The starting design is a 66-residue helical minibinder modeled against a DUF6482 family protein from Marinobacter. It lays its third and fourth helices across a target surface made of strands, loops and a helix. All structures and binding effects described here are computed, and none has been measured.

Target sequence: MRITLEELRQAANVTIERVDILSLEGQRYMATLYMGGRGQVLSDDHGQTLLFRSSWEIKDTLAVFEPQRLVIIHPSAYNEMIGMDPAPVPPLSIDLQRRKS

Starting binder sequence: SYLMRMKELFKIAVNTGSKEALKEIAAIIKNPEVSDDDILKFFDYLEENYPGKEKVIEELIKYINQ

A model of the two together, with the target as the first chain:
């Protein structure tokens, strides 16, 4: 499942429940957005995964949609997210919202 | 700044093997006064400057989640 920023802007009453920020090799980052319990990969208009230079850039870009949770996923030695089905979140994740509660 | 302190502590942890330095970073990250921006910039910094230190980063994440 994929979604673009334009589709997000056009969606009425969308709630982004969680953003999983995944670090890839070579200072590339991608985002998976969870809305209504469904994960959608943030993509460009050509159906390709939208790649960011930093995790901060993802936060800044999505701020207007007011996501409820941001989760940093560190895919170090174990989980390259191959297959792109929602993999179980490994213990190498950091929930930024949890530390504020 | 919290970001600069975390960077310094991570360098100490890498150079000396200090677990106490990692635990101090974890305490900073758990502090609600520390911004999400600083935390994101810190991990971006680690990915950029320490690409071979995945095990140290994993240990840090373990402490953050305790």
């Amino acid at each position: 499942m994929r979604i673009t920023l334009e589709e997000l802007r056009q969606a009425a009453n969308v709630t982004i429940e969680r953003v999983d920020i995944l670090s890839l090799e070579g200072q590339r980052y991608m985002a998976t957005l969870y809305m209504g319990g469904r994960g959608q990969v943030l993509s460009d208009d050509h159906g390709q995964t939208l790649l960011f230079r930093s995790s901060w850039e993802i936060k800044d870009t999505l701020a207007v949609f007011e996501p409820q949770r941001l989760v940093i996923i560190h895919p170090s030695a174990y989980n390259e997210m191959i297959g792109m089905d929602p993999a179980p979140v490994p213990p190498l994740s950091i929930d930024l919202q949890r530390r504020k509660s | 700044s919290y970001l600069m302190r975390m960077k310094e502590l991570f360098k100490i942890a890498v150079n000396t093997g200090s677990k106490e330095a990692l635990k101090e970073i974890a305490a900073i990250i758990k502090n609600p006064e520390v911004s999400d921006d600083d935390i994101l910039k810190f991990f971006d910094y680690l990915e950029e400057n320490y690409p071979g230190k995945e095990k140290v980063i994993e240990e840090l994440i373990k402490y953050i989640n305790q």

On binder helix 3, Leu40 and Phe43 pack against target Ile72, Asp44 hydrogen-bonds to the backbone of target Ser55 and Trp56, and Asp36 and Asp37 pair with basic target residues. Helix 4 runs along target His74, Leu92 and Ile94. Each trial places mutations in the template, meaning the best binder so far.

The first trial models Leu40Thr + Phe43Met + Asp44Gln + Ile57Gln, which appears to impair binding severely. The variant has no reliable placement on the target. Binder residues 40 and 57 trade hydrophobic side chains for polar ones, 43 loses its ring and 44 its charge, so several losses may be compounded.

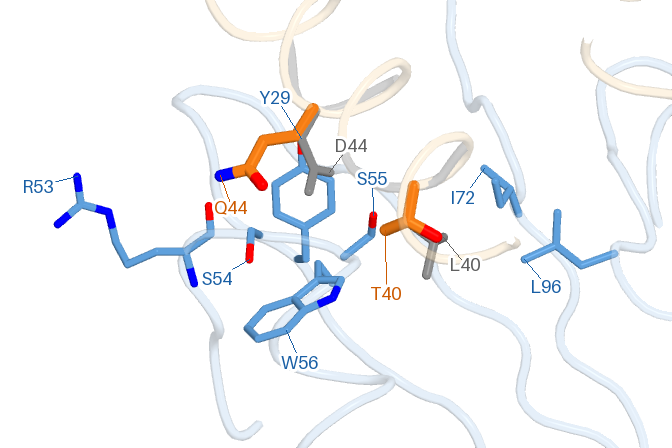
Leu40Thr and Asp44Gln near target Ser55, Trp56 and Ile72, with old side chains in gray, new ones in orange and target residues in blue. Here and below, any dashes link polar atoms that lie close in one sampled model; the text goes by what most predictions agree on, which may be fewer bonds.

The Glu47Tyr variant is predicted to gain a great deal of affinity. On binder helix 3, the glutamate only hydrogen-bonds to target His74. Tyrosine keeps a bond to that residue and also packs against target Ser23, His74 and Pro75, suggesting that this patch rewards a side chain that covers it as well as bonding to it. The variant becomes the template.

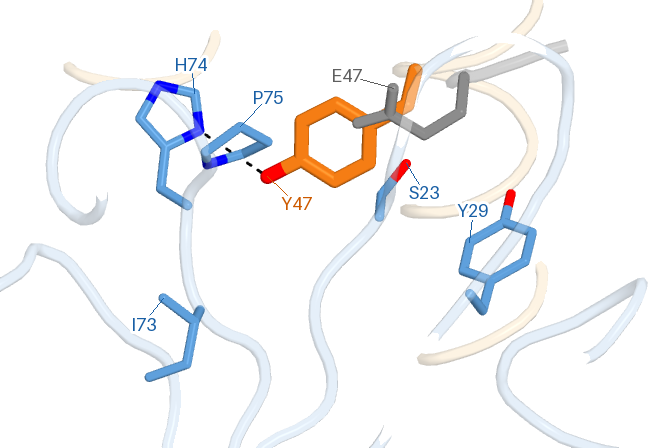
Glu47Tyr beside target Ser23, His74 and Pro75.

The predicted outcome for Lys41Glu + Phe43Lys + Glu54Lys + Ile61Val, relative to the template, is a large loss. No dependable pose emerges. Binder Phe43 normally rests on target Ile72 and Ile94, where a charged lysine would be costly to bury, although the other mutations may contribute.

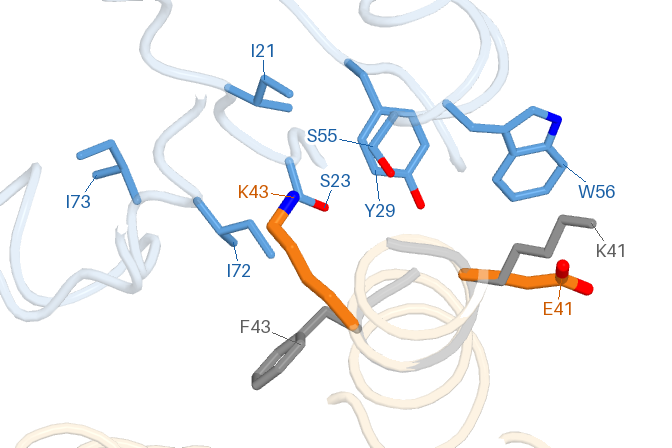
Phe43Lys and Lys41Glu near target Trp56 and Ile72.

Set against the template, Arg5Glu + Val34Ala + Glu48Asp + Glu54Ser is predicted to bind more tightly. In the binder loop before helix 4, Glu54 only grazes target His74, whereas serine hydrogen-bonds to target His74 and Ser76. Binder residue 5 stays clear of the target, Ala34 retains a backbone bond to target Arg99, and Asp48 retains the contacts with target Gln27 and Tyr29. The serine is a plausible source of the gain but is not tested alone. All four mutations are carried forward.

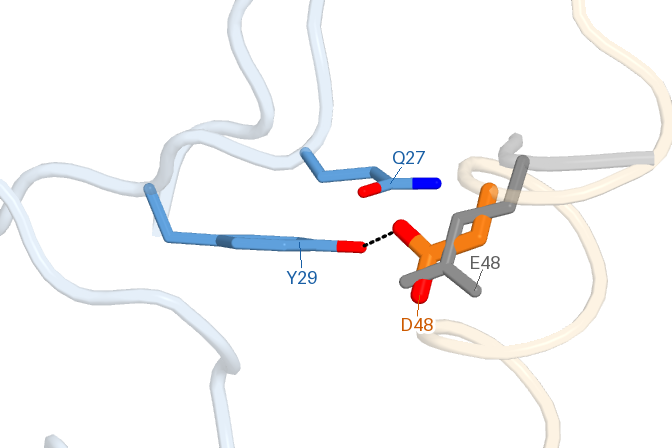
Glu48Asp beside target Gln27 and Tyr29.

In the calculations, Ile61Val weakens binding sharply. Isoleucine, on binder helix 4, reaches both target His74 and Ile94. Valine, one carbon smaller, keeps Ile94 and touches target Leu92 and Ser93 but gives up His74, so the extra reach probably matters.

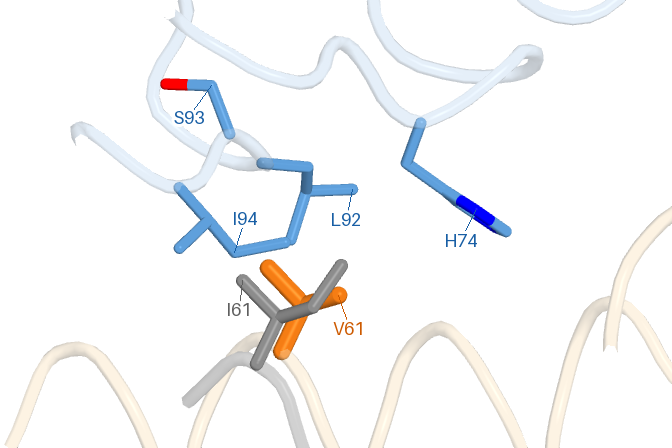
Ile61Val among target His74, Leu92, Ser93 and Ile94.

For Asp44Glu, the predicted affinity declines steeply. Binder Asp44 hydrogen-bonds to target Tyr29 and Ser55 and to the backbone of Ser55 and Trp56, at the start of a target helix. Of these bonds, glutamate retains only the one to the Ser55 backbone. A carboxylate suits the exposed amides at a helix start, but an added methylene seems to put it out of register.

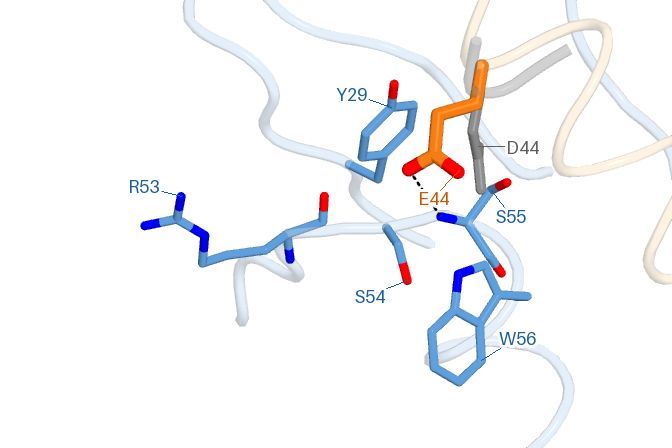
Asp44Glu beside target Tyr29, Ser54, Ser55 and Trp56.

Modeled next is Phe43Met, which appears to impair binding greatly. Methionine packs against the same target residues, Ile72 and Ile94, so its partners alone do not explain the result. Binder Asp44 does lose its bonds to target Tyr29 and the Trp56 backbone, and a rigid ring may seat helix 3 better than a flexible chain.

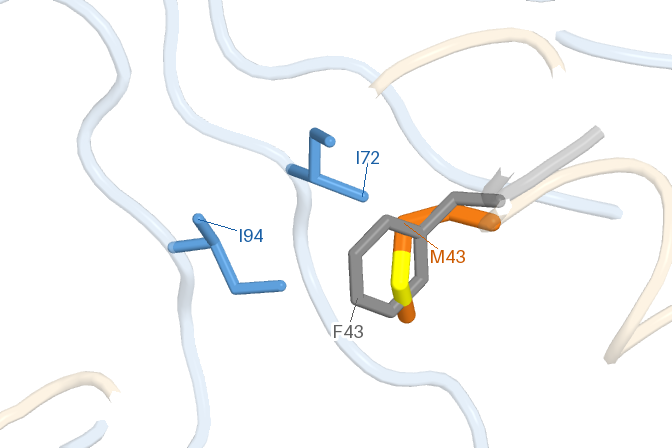
Phe43Met against target Ile72 and Ile94.

The Ala34Ile + Tyr47Leu + Asp48Glu + Ser54Thr variant is expected to lose much of its affinity. Its position on the target is uncertain. Leucine cannot reproduce the hydrogen bond from binder Tyr47 to target His74, and threonine adds a branch where binder Ser54 meets target His74 and Ser76. Either could be responsible.

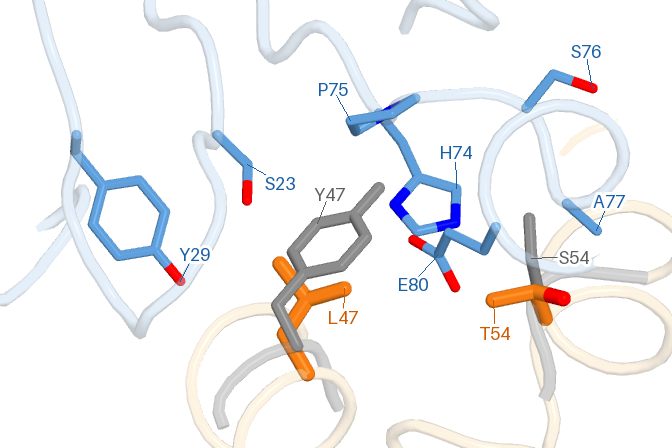
Tyr47Leu and Ser54Thr near target Ser23, His74, Pro75 and Ser76.

The computed outcome for Lys41Tyr + Asp44Met + Asn65Leu is a heavy loss. The model finds no convincing arrangement of the pair. Nonpolar side chains replace both binder Asp44 and Asn65, which bonds to the backbone of target Ser93, probably leaving target backbone groups without partners.

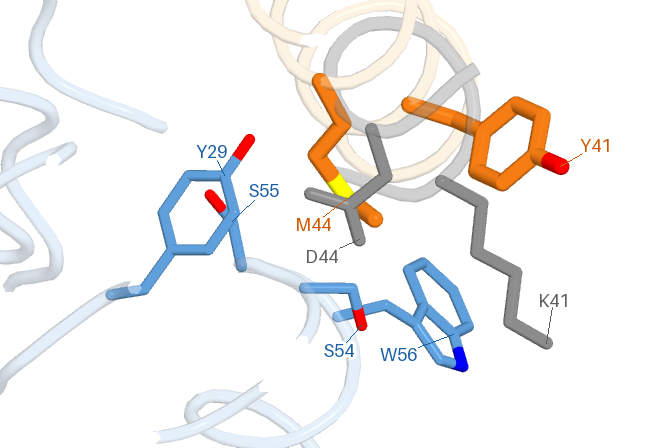
Asp44Met and Lys41Tyr near target Tyr29, Ser55 and Trp56.

Compared with the template, Asp37Trp + Lys41Val + Asp44Ile + Lys62Ile is predicted to bind far more weakly. Here too the pose is unresolved. The mutations remove the carboxylate of binder Asp44 and that of Asp37, which forms a salt bridge with target Lys59. Hydrophobic bulk seems a poor substitute for these polar pairings.

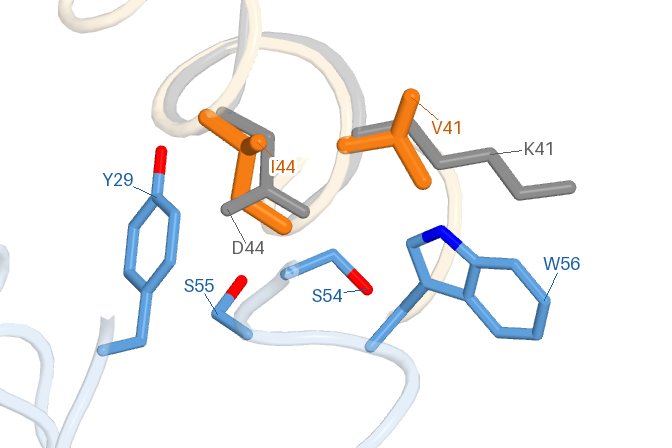
Asp44Ile and Lys41Val near target Tyr29, Ser55 and Trp56.

The calculations predict that Lys19Glu + Leu40Met + Tyr47Phe + Asp48Glu greatly weakens binding. No well-defined complex results. Binder Leu40 normally nestles among target Trp56, Lys59, Ile72 and Leu96, where methionine may fit differently, and Phe47 lacks the tyrosine hydroxyl. The individual effects cannot be separated.

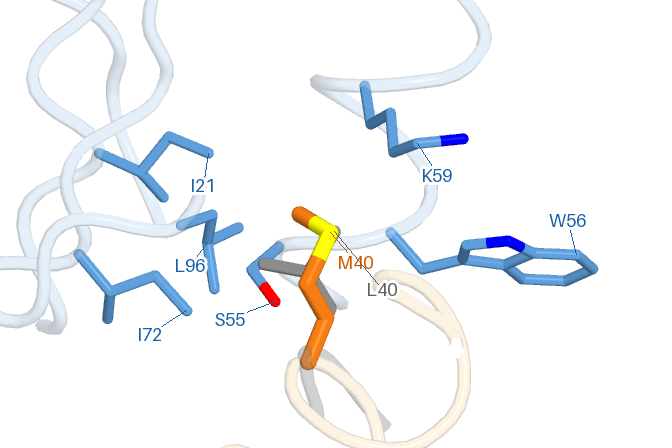
Leu40Met among target Trp56, Lys59, Ile72 and Leu96.

For Asn31His + Leu40Ile + Phe43His + Glu58Asp, the modeled affinity drops markedly. The binder does not settle on the target. Isoleucine moves the branch point of binder residue 40, histidine brings a smaller, polar ring to target Ile72 and Ile94, and Asp58 may be too short to reach target Ser76 as glutamate does.

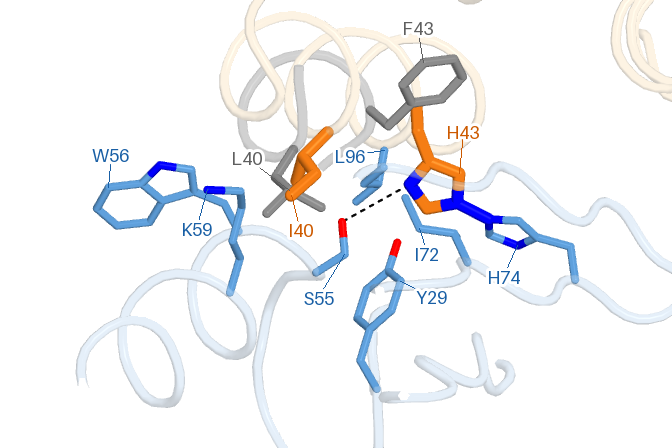
Leu40Ile and Phe43His near target Trp56, Ile72, His74 and Leu96.

This trial models Phe43Tyr + Tyr47Arg + Ser54Asn, which appears to enhance binding. Binder Tyr43 keeps target Ile72 and leaves Ile94, now packing on target Ser23, Tyr29 and His74 and hydrogen-bonding to Ser23 and His74. Binder Arg47 still covers target His74 and Pro75, while bonding to Ser23 and the Leu24 backbone and forming a salt bridge with Glu25. Binder Asn54 has no persistent contact, so the serine's bonds are given up. The new polar network plausibly outweighs that loss, and all three mutations enter the template.

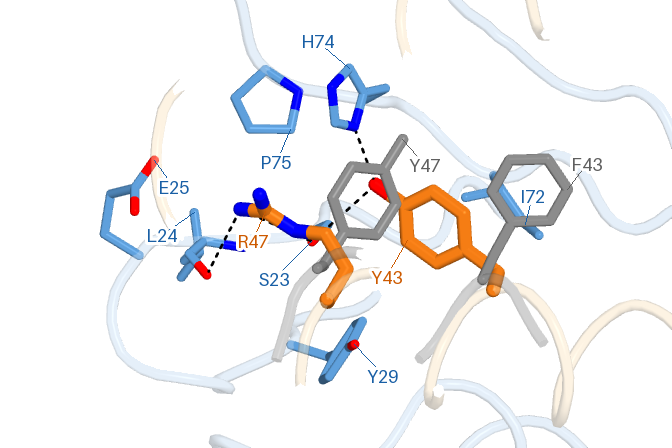
Tyr47Arg and Phe43Tyr among target Ser23, Leu24, Glu25, Tyr29 and His74.

The Arg47Tyr variant is predicted to lose affinity by a wide margin. The pose shifts, and the tyrosine lies against target Ile72, His74 and Leu92, with none of the arginine's bonds to target Ser23, Leu24 or Glu25. Tyrosine is favorable here when binder residue 43 is phenylalanine, so its value seems to depend on context. The two tyrosines may compete for the space around target Ser23 and His74.

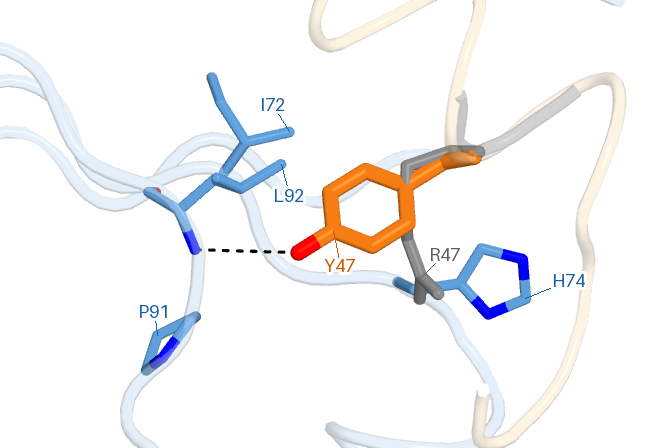
Arg47Tyr near target Ile72, His74, Pro91 and Leu92.

The predicted result of Asp38Glu + Tyr43Phe + Arg47Leu is a major loss relative to the template. No trustworthy pose is found. Binder residue 38 has no lasting target contact in the template, so the likelier cause is that residues 43 and 47 both lose the groups that bond to the target around Ser23.

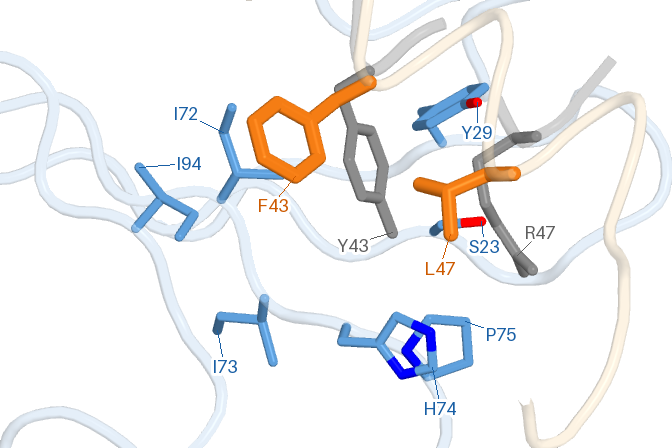
Arg47Leu and Tyr43Phe near target Ser23, Ile72, His74 and Pro75.

Of Arg47Lys and the template, the variant is predicted to be the weaker binder. Lysine preserves the bonds to target Ser23 and the Leu24 backbone and adds a backbone bond with target Gln27. It loses the salt bridge to target Glu25 and the packing on His74 and Pro75. Positive charge alone seems insufficient, and arginine's longer, flat-ended side chain probably spans the site better.

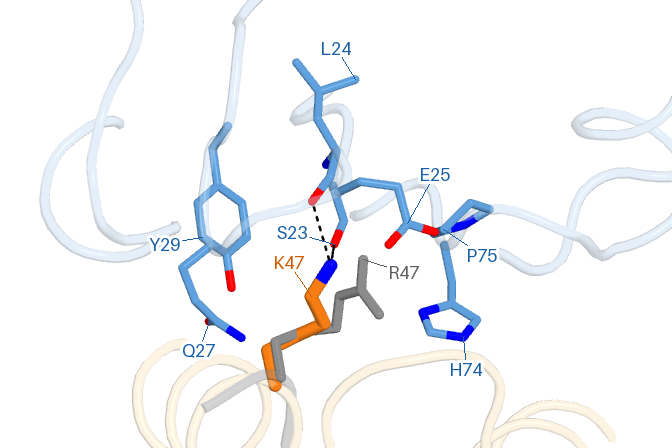
Arg47Lys among target Ser23, Leu24, Glu25 and Gln27.

In the model, Pro32Tyr + Asp37Arg + Gly52Tyr + Asn65Leu weakens binding substantially. Binder Arg37 still packs on target Trp56 but loses the hydrogen bond to it and the salt bridge with target Lys59. Binder Leu65 loses the bonds to the backbone of target Pro91 and Ser93. In the binder loops, residue 32 exchanges target Arg99 for Arg98, and Tyr52 finds no stable partner. The lost polar contacts offer a reasonable explanation, though no mutation is isolated.

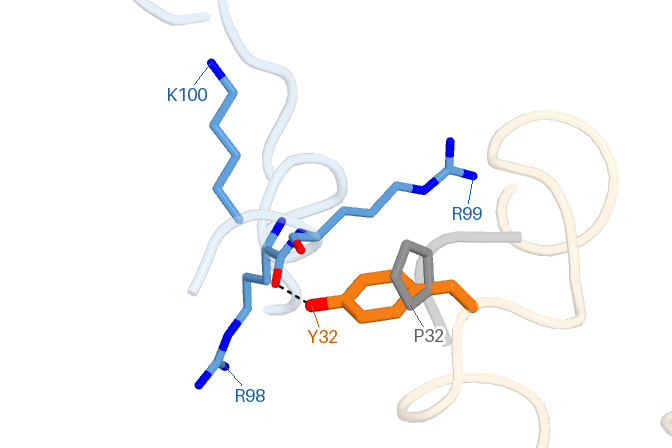
Pro32Tyr near target Arg98, Arg99 and Lys100.

For Asp44Phe + Gly52Tyr + Lys62Arg, the computed affinity falls considerably. The docking position is indeterminate. Phenylalanine cannot take over the hydrogen bonds of binder Asp44 and may crowd target Ser55, while replacing binder Gly52 could strain its loop.

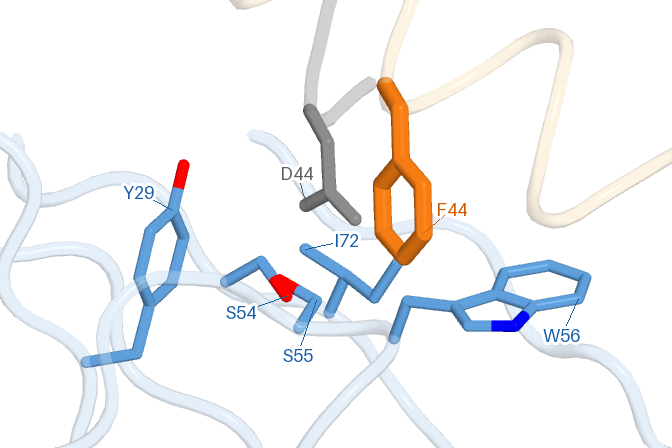
Asp44Phe near target Tyr29, Ser54, Ser55 and Trp56.

The best design overall is the template produced by Phe43Tyr + Tyr47Arg + Ser54Asn. It differs from the start by Arg5Glu + Val34Ala + Phe43Tyr + Glu47Arg + Glu48Asp + Glu54Asn and is predicted to bind far better, with a confidently modeled interface.

Final binder sequence: SYLMEMKELFKIAVNTGSKEALKEIAAIIKNPEASDDDILKFYDYLRDNYPGKNKVIEELIKYINQ

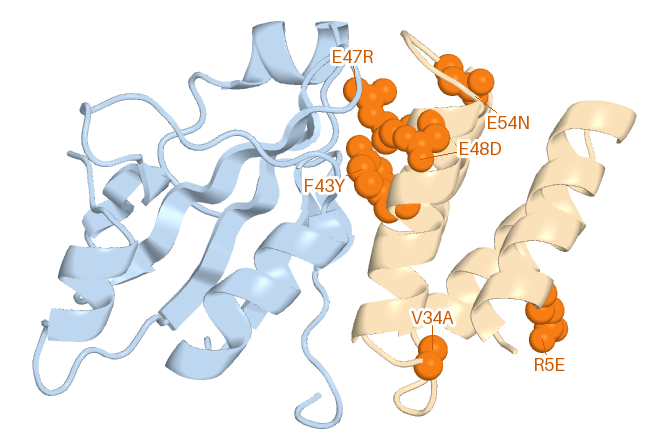
The final complex, with the target in pale blue, the binder in pale orange and side chains that differ from the start as orange spheres.

For this target, the predictions favor an interface carried by binder helix 3 and supported by helix 4. They favor a short carboxylate at binder position 44, facing the backbone of target Ser55 and Trp56, an aromatic ring at 43 over target Ile72, and isoleucine at 61 spanning target His74 and Ile94. The preferred pairing is binder Tyr43 with Arg47, which combines packing with polar bonds to target Ser23, Glu25 and His74. Binder Leu40 in its largely hydrophobic pocket, Asp37 beside target Lys59 and Asn65 against the target backbone also look worth keeping, although they are changed only alongside other residues. The predictions disfavor a longer or nonpolar side chain at binder position 44, methionine at 43, valine at 61 and, once Tyr43 is present, lysine or tyrosine at 47.